Side-chain edits in a nanobody directed at human apolipoprotein D

The target was human apolipoprotein D, a lipid-carrying lipocalin: QAFHLGKCPNPPVQENFDVNKYLGRWYEIEKIPTTFENGRCIQANYSLMENGKIKVLNQELRADGTVNQIEGEATPVNLTEPAKLEVKFSWFMPSAPYWILATDYENYALVYSCTCIIQLFHVDFAWILARNPNLPPETVDSLKNILTSNNIDVKKMTVTDQVNCPKLS

The starting binder was a nanobody: EVQLVESGGGVVQPGGSLRLSCAASGFTLSNFAMYWYRQAAGIERELIASIGPDGTKNYVDSVKGRFTISRDNSENTMYLQMNSLRAEDTGLYYCAAVGLYGIIVLDYWGQGTLVTVSS

Modelled complex:
Amino acid sequence: QAFHLGKCPNPPVQENFDVNKYLGRWYEIEKIPTTFENGRCIQANYSLMENGKIKVLNQELRADGTVNQIEGEATPVNLTEPAKLEVKFSWFMPSAPYWILATDYENYALVYSCTCIIQLFHVDFAWILARNPNLPPETVDSLKNILTSNNIDVKKMTVTDQVNCPKLS
Amino acid sequence: EVQLVESGGGVVQPGGSLRLSCAASGFTLSNFAMYWYRQAAGIERELIASIGPDGTKNYVDSVKGRFTISRDNSENTMYLQMNSLRAEDTGLYYCAAVGLYGIIVLDYWGQGTLVTVSS
Repeated sequence: QAFHLGKCPNPPVQENFDVNKYLGRWYEIEKIPTTFENGRCIQANYSLMENGKIKVLNQELRADGTVNQIEGEATPVNLTEPAKLEVKFSWFMPSAPYWILATDYENYALVYSCTCIIQLFHVDFAWILARNPNLPPETVDSLKNILTSNNIDVKKMTVTDQVNCPKLS
Repeated sequence: EVQLVESGGGVVQPGGSLRLSCAASGFTLSNFAMYWYRQAAGIERELIASIGPDGTKNYVDSVKGRFTISRDNSENTMYLQMNSLRAEDTGLYYCAAVGLYGIIVLDYWGQGTLVTVSS
């Protein structure tokens, strides 16, 4: 994704977000990419840790059939905004925003991440996630409309290959 | 420790030249987009030049044809060649670096080097 002029948009997030209902496996259906993406069967698994943080396990299947994965931790930015989290993959790197804009917990989630850079631009990412490796097209379109209603460009969104994907451990 | 350090500023007469350097330590510049900003007294920093990891360069109109941005990844350094300097070019010059690592955005700033153009 190219850099965009100006500050990050501030879309509304999921009201009354309940993180306990959000845990478990989510398949990536579509996304706004910003780096090379070479994997298929991209999926995330979220679980609660004893310290109250959320364990993040992101996995993908490479073209050679091997599994690529990364672990991280997510925490709410503050207690009054549970749908706005930050994710950290290593102690020496900054965290990234993880805002749940909409979810029904049982089928879909729309996630947005935006970072202001050099006080002039922003770079953003978005994900359409699903509990199954597919999602009805009308649901995808509705989630994209939430993005465009908030001035978030969806033209660069790409579909993730979820054909015949195993559950990754 | 991660740092960007500018050098090469100084006092120069109108029409003169200076070459600024921005040296990186604690990280490798090769995949970073690099920027030069300047800040005159009482004014916000303004972007003046950029160079991408692929070498693509951009300039604001006020410096086009006079300033040249470049990078040398083997020296982990970016440069700004400033020719035909004018009094209005006086200010603090900052370098900045932006890199993307998945969804992680890294942005680093230097401390600035002073350029004074005066008779």

The site on the target was largely hydrophobic. It combined strand residues, including A96, I117, L120, V123, F125 and W127, with loop residues such as F3, F36, F89, M93, P94 and I118. All structures, and every gain, loss or lack of change described here, were computed rather than measured. Nanobody residues are numbered sequentially, and each candidate was made by editing the running best nanobody.

The first candidate carried A96S/L100Q/I103W/D107V, all in CDR3. The starting design could not be placed reliably on the target, so its residues had no assignable contacts. These edits left predicted affinity about as it was and were not kept. The candidate's placement was equally uncertain.

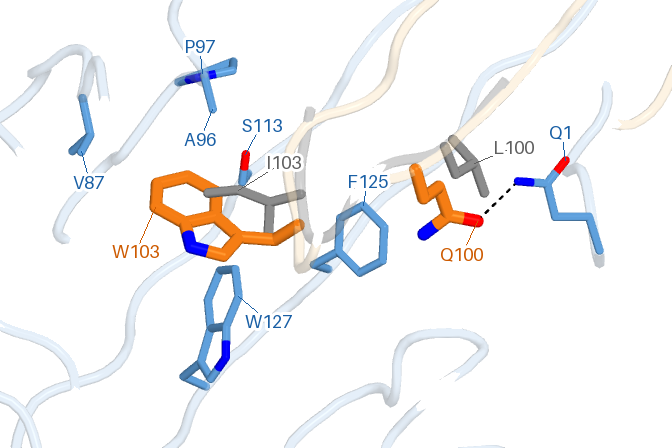
Binder edits I103W and L100Q near target Q1, A96, F125 and W127, with old side chains gray, new ones orange and target residues blue. Each close-up shows one of several predicted models, with close polar atoms joined by dashes; only those that persist from model to model count as bonds in the text.

I103Y/I104F made two neighbouring CDR3 isoleucines, whose partners were unknown, aromatic. For this variant, the computed strength of binding shrank. No dependable pose emerged to explain the loss.

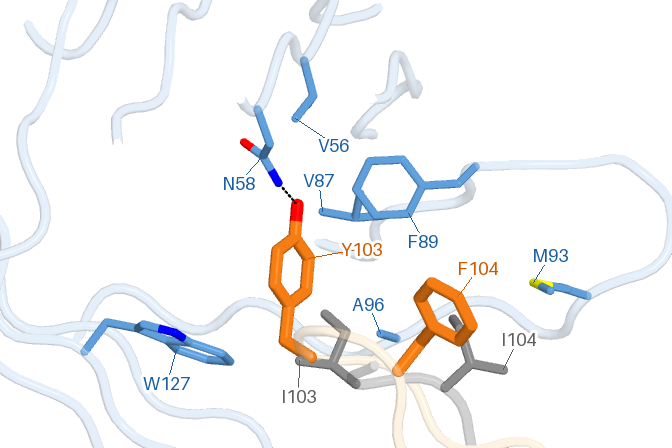
Binder edits I103Y/I104F with target F89, M93, A96 and W127.

L100I/Y101L moved the branch point of one unplaced CDR3 side chain and removed the aromatic ring of the next. In this variant, modelled recognition of the target was essentially unchanged. The binding geometry stayed unresolved, and the starting design was retained.

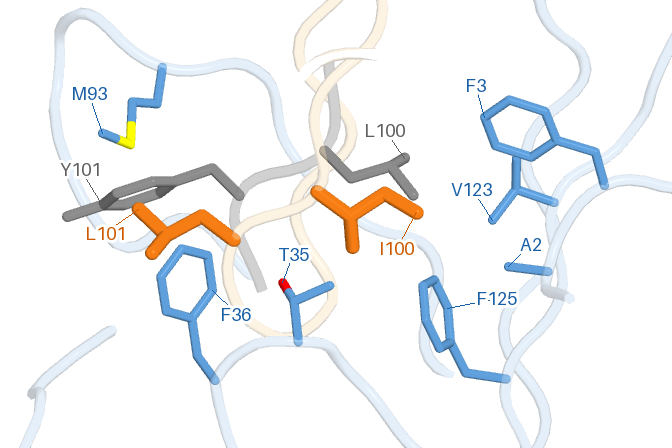
Binder edits L100I/Y101L with target F3, F36, M93 and V123.

V105F/L106F replaced two aliphatic residues further along CDR3, also without defined contacts. Against the target, this form was predicted to perform worse than the running best. The new rings could not be located with confidence, leaving the cause open.

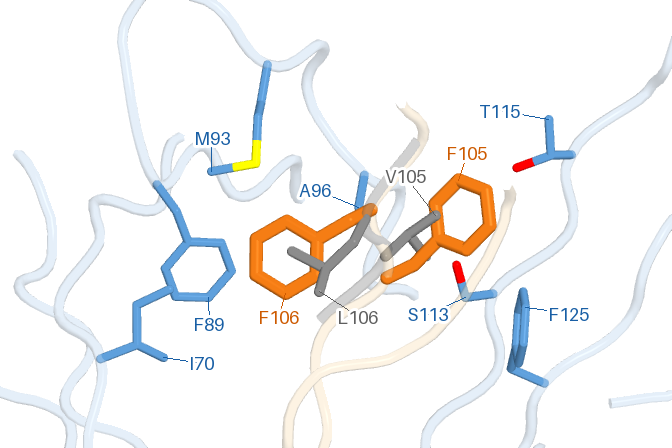
Binder edits V105F/L106F near target F89, M93, T115 and F125, with the old binder laid onto the new pose.

T28S/T56G/N58F/L106F changed one position in CDR1, two in CDR2 and one in CDR3, none with an established partner. The set weakened predicted affinity. It shared L106F with the previous candidate, but with other edits present and no reliable pose, that phenylalanine could not be blamed.

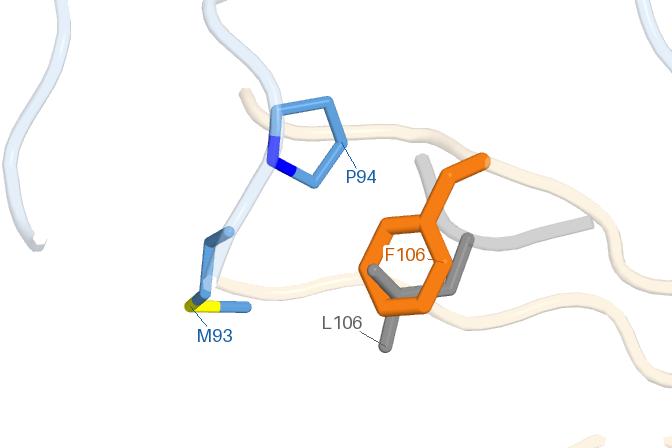
Binder edit L106F beside target M93 and P94.

L100W/I103M put a bulky indole and a flexible thioether at CDR3 positions whose contacts were still undefined. For this variant, the expected strength of binding fell. There was again no trustworthy geometry to interpret, and the starting design remained the running best.

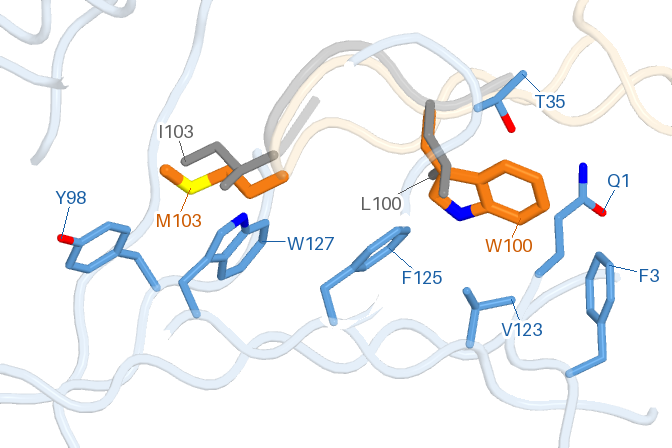
Binder edits L100W/I103M near target F3, V123, F125 and W127, with the old binder laid onto the new pose.

I104V/D107E shortened one unplaced CDR3 side chain by a carbon and lengthened another by the same amount. In this variant, predicted recognition of the target was far better, and it became the running best. The nanobody now adopted a defined pose. Its V104 lay against target M93 and P94, while its E107 rested on target I118 and hydrogen-bonded to that residue's backbone. Glutamate may have reached a backbone group that aspartate could not, and valine may have fitted the loop surface more easily, but neither edit was tested alone.

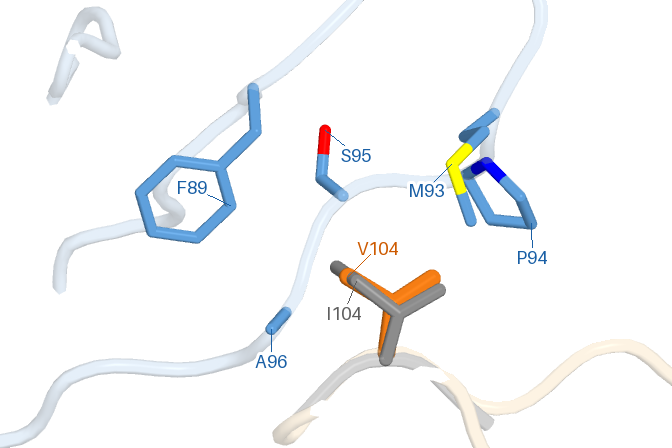
Binder edit I104V with target F89, M93, P94, S95 and A96.

The next candidate added T28S/A33S/N58F/L106F. Binder T28 and N58 had made no persistent contact, A33 in CDR1 had grazed target F3, and L106 had leaned on target M93 and P94. This form performed slightly better than the running best in the predictions and replaced it. Binder F106 kept the leucine's partners, whereas S28, S33 and F58 had no stable ones. Binder V104 also exchanged target M93 for F89. An aromatic ring plausibly suited the methionine and proline surface, although the gain could not be assigned to it. Three of these edits had been part of a losing set on the starting design, so their value may have depended on the surrounding sequence.

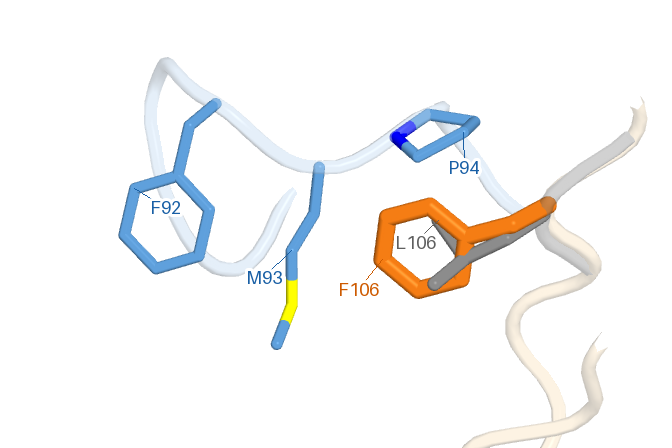
Binder edit L106F with target F92, M93 and P94.

D54G/K57T removed opposite charges from CDR2, at positions that had not steadily engaged the target. The pair left computed affinity roughly where it was and was not carried forward. Neither replacement gained a lasting contact, which probably accounted for the lack of effect.

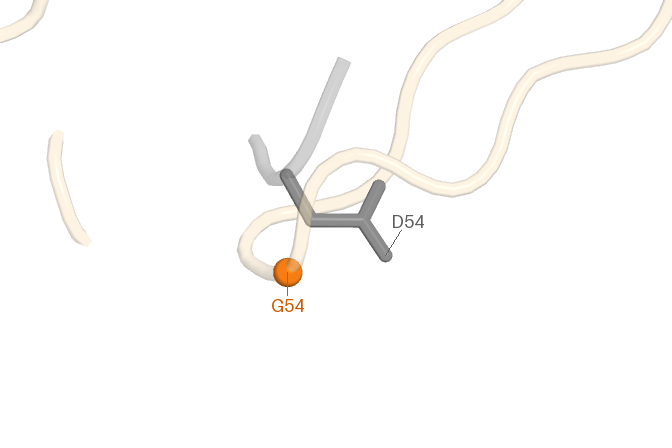
Binder edit D54G, with no target residue close enough to be drawn.

L100W/V104I enlarged the CDR3 leucine that had touched target V123 and restored isoleucine where valine had met target F89 and P94. For this variant, the modelled strength of binding shrank sharply. Binder W100 lay against target F3 and I117 instead of V123, I104 added target S95 and A96 to the valine's partners, and binder Y101 lost target F36. The extra bulk may have displaced the loop from a better fit, despite the new contacts. The two edits' contributions could not be separated.

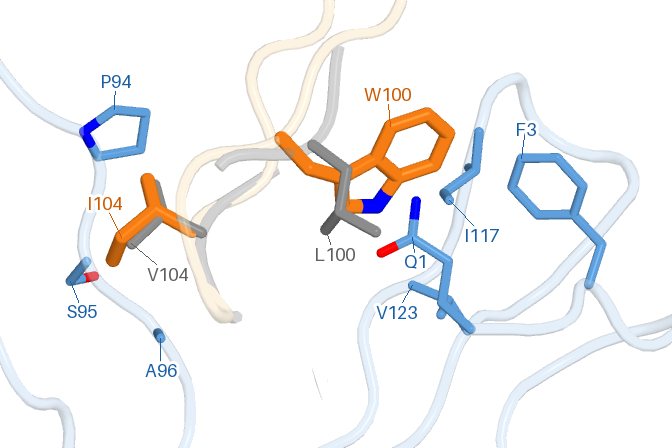
Binder edits L100W/V104I with target F3, P94, S95, A96, I117 and V123.

V104L/E107M altered the same valine, along with the glutamate bonded to the backbone of target I118. In this variant, predicted recognition was far poorer. The nanobody could no longer be placed reliably. Methionine lacks glutamate's carboxylate, so loss of the hydrogen bond was a plausible cause, though leucine may also have fitted badly.

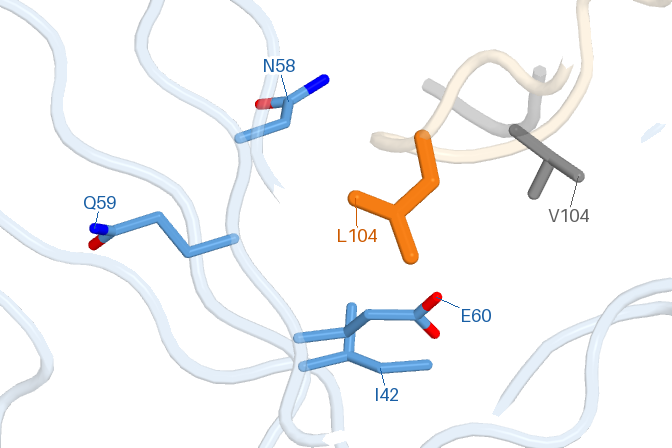
Binder edit V104L near target I42, N58, Q59 and E60, with the old binder laid onto the new pose.

I103N/E107W replaced that glutamate and the CDR3 isoleucine that had nestled against target A96, F125 and W127. Against the target, this form was predicted to perform far worse than the running best. Its pose was uncertain too. A polar amide probably suited the aromatic patch poorly, and tryptophan could not accept a hydrogen bond as glutamate had; either change might have been responsible.

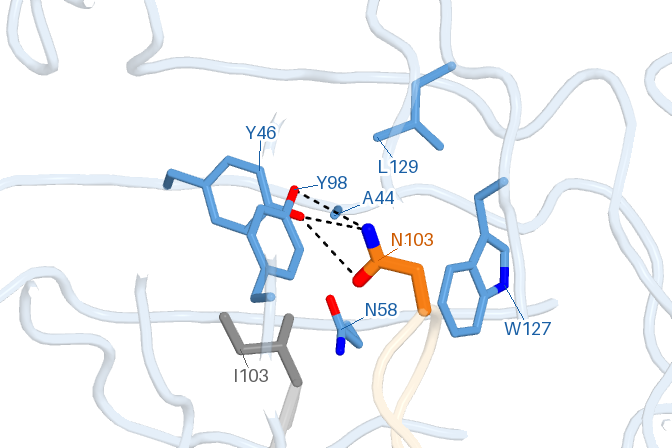
Binder edit I103N near target Y46, Y98, W127 and L129, with the old binder laid onto the new pose.

S30R/G102P changed a CDR1 serine with no regular partner and a CDR3 glycine that had brushed target T34, T35, F36 and F125. These edits greatly weakened predicted affinity. Binder R30 made no lasting contact, P102 pressed on target T35, and binder I103 gained target T34. Meanwhile, binder Y37 lost its packing against target I118, and binder Y101 lost target F36. Proline restricts the backbone far more than glycine and may have distorted the loop, although an effect of the arginine could not be excluded.

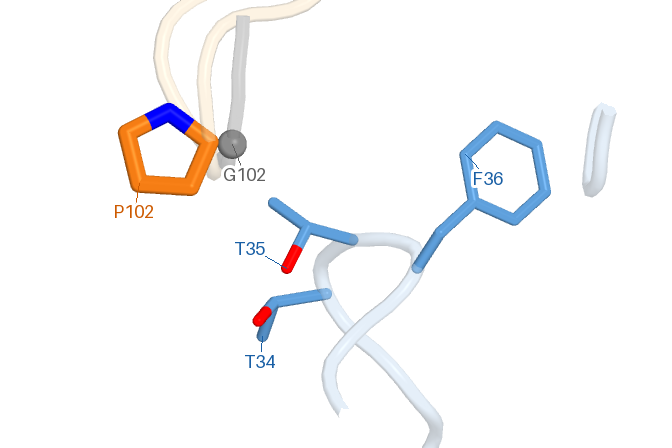
Binder edit G102P with target T34, T35 and F36.

S30I/P53I introduced isoleucines into CDR1 and CDR2, where neither original residue had consistently touched the target. For this variant, the computed strength of binding grew slightly, and both edits were kept. Neither isoleucine formed a stable contact, so the interface did not explain the gain.

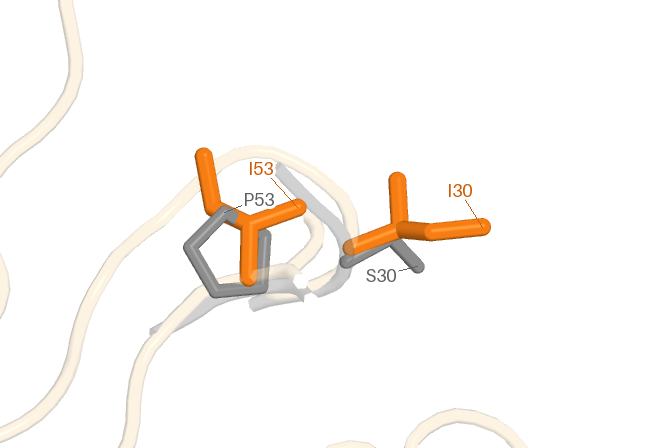
Binder edits S30I/P53I, with no target residue close enough to be drawn.

That candidate was the best overall: EVQLVESGGGVVQPGGSLRLSCAASGFSLINFSMYWYRQAAGIERELIASIGIDGTKFYVDSVKGRFTISRDNSENTMYLQMNSLRAEDTGLYYCAAVGLYGIVVFEYWGQGTLVTVSS

It carried T28S/S30I/A33S/P53I/N58F/I104V/L106F/D107E and was predicted to bind far better than the starting design, with moderate confidence in the modelled interface.

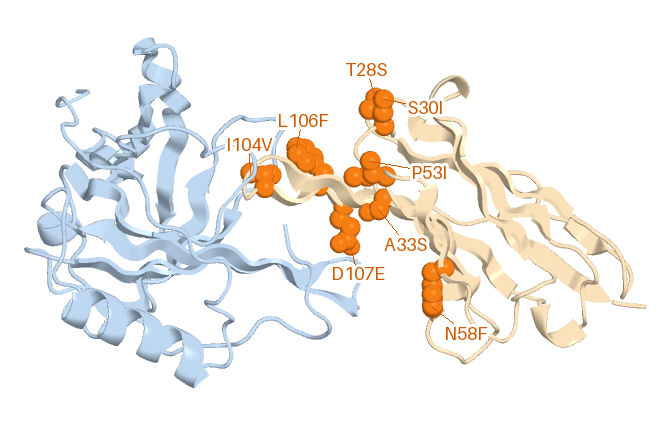
The final complex, with the target pale blue, the binder pale orange and side chains that differ from the start as orange spheres.

Overall, the predictions favoured a hydrophobic CDR3 with a polar anchor at target I118. Binder E107 and framework Y37 hydrogen-bonded to that residue's backbone, while binder Y35, V98 and W109 packed around it. Aliphatic binder residues covered much of the remaining site: L100 met target Q1 and V123, I103 the patch of A96, F125 and W127, V105 target T115 and I117, and framework L47 target L120. A small valine at binder position 104 suited target F89 and P94, while the binder's aromatic Y101 and F106 both lay against target M93. The predictions argued against added bulk at binder positions 100 and 104, proline at 102, a polar residue at 103 and loss of glutamate at 107, although each of these was tested only alongside other edits.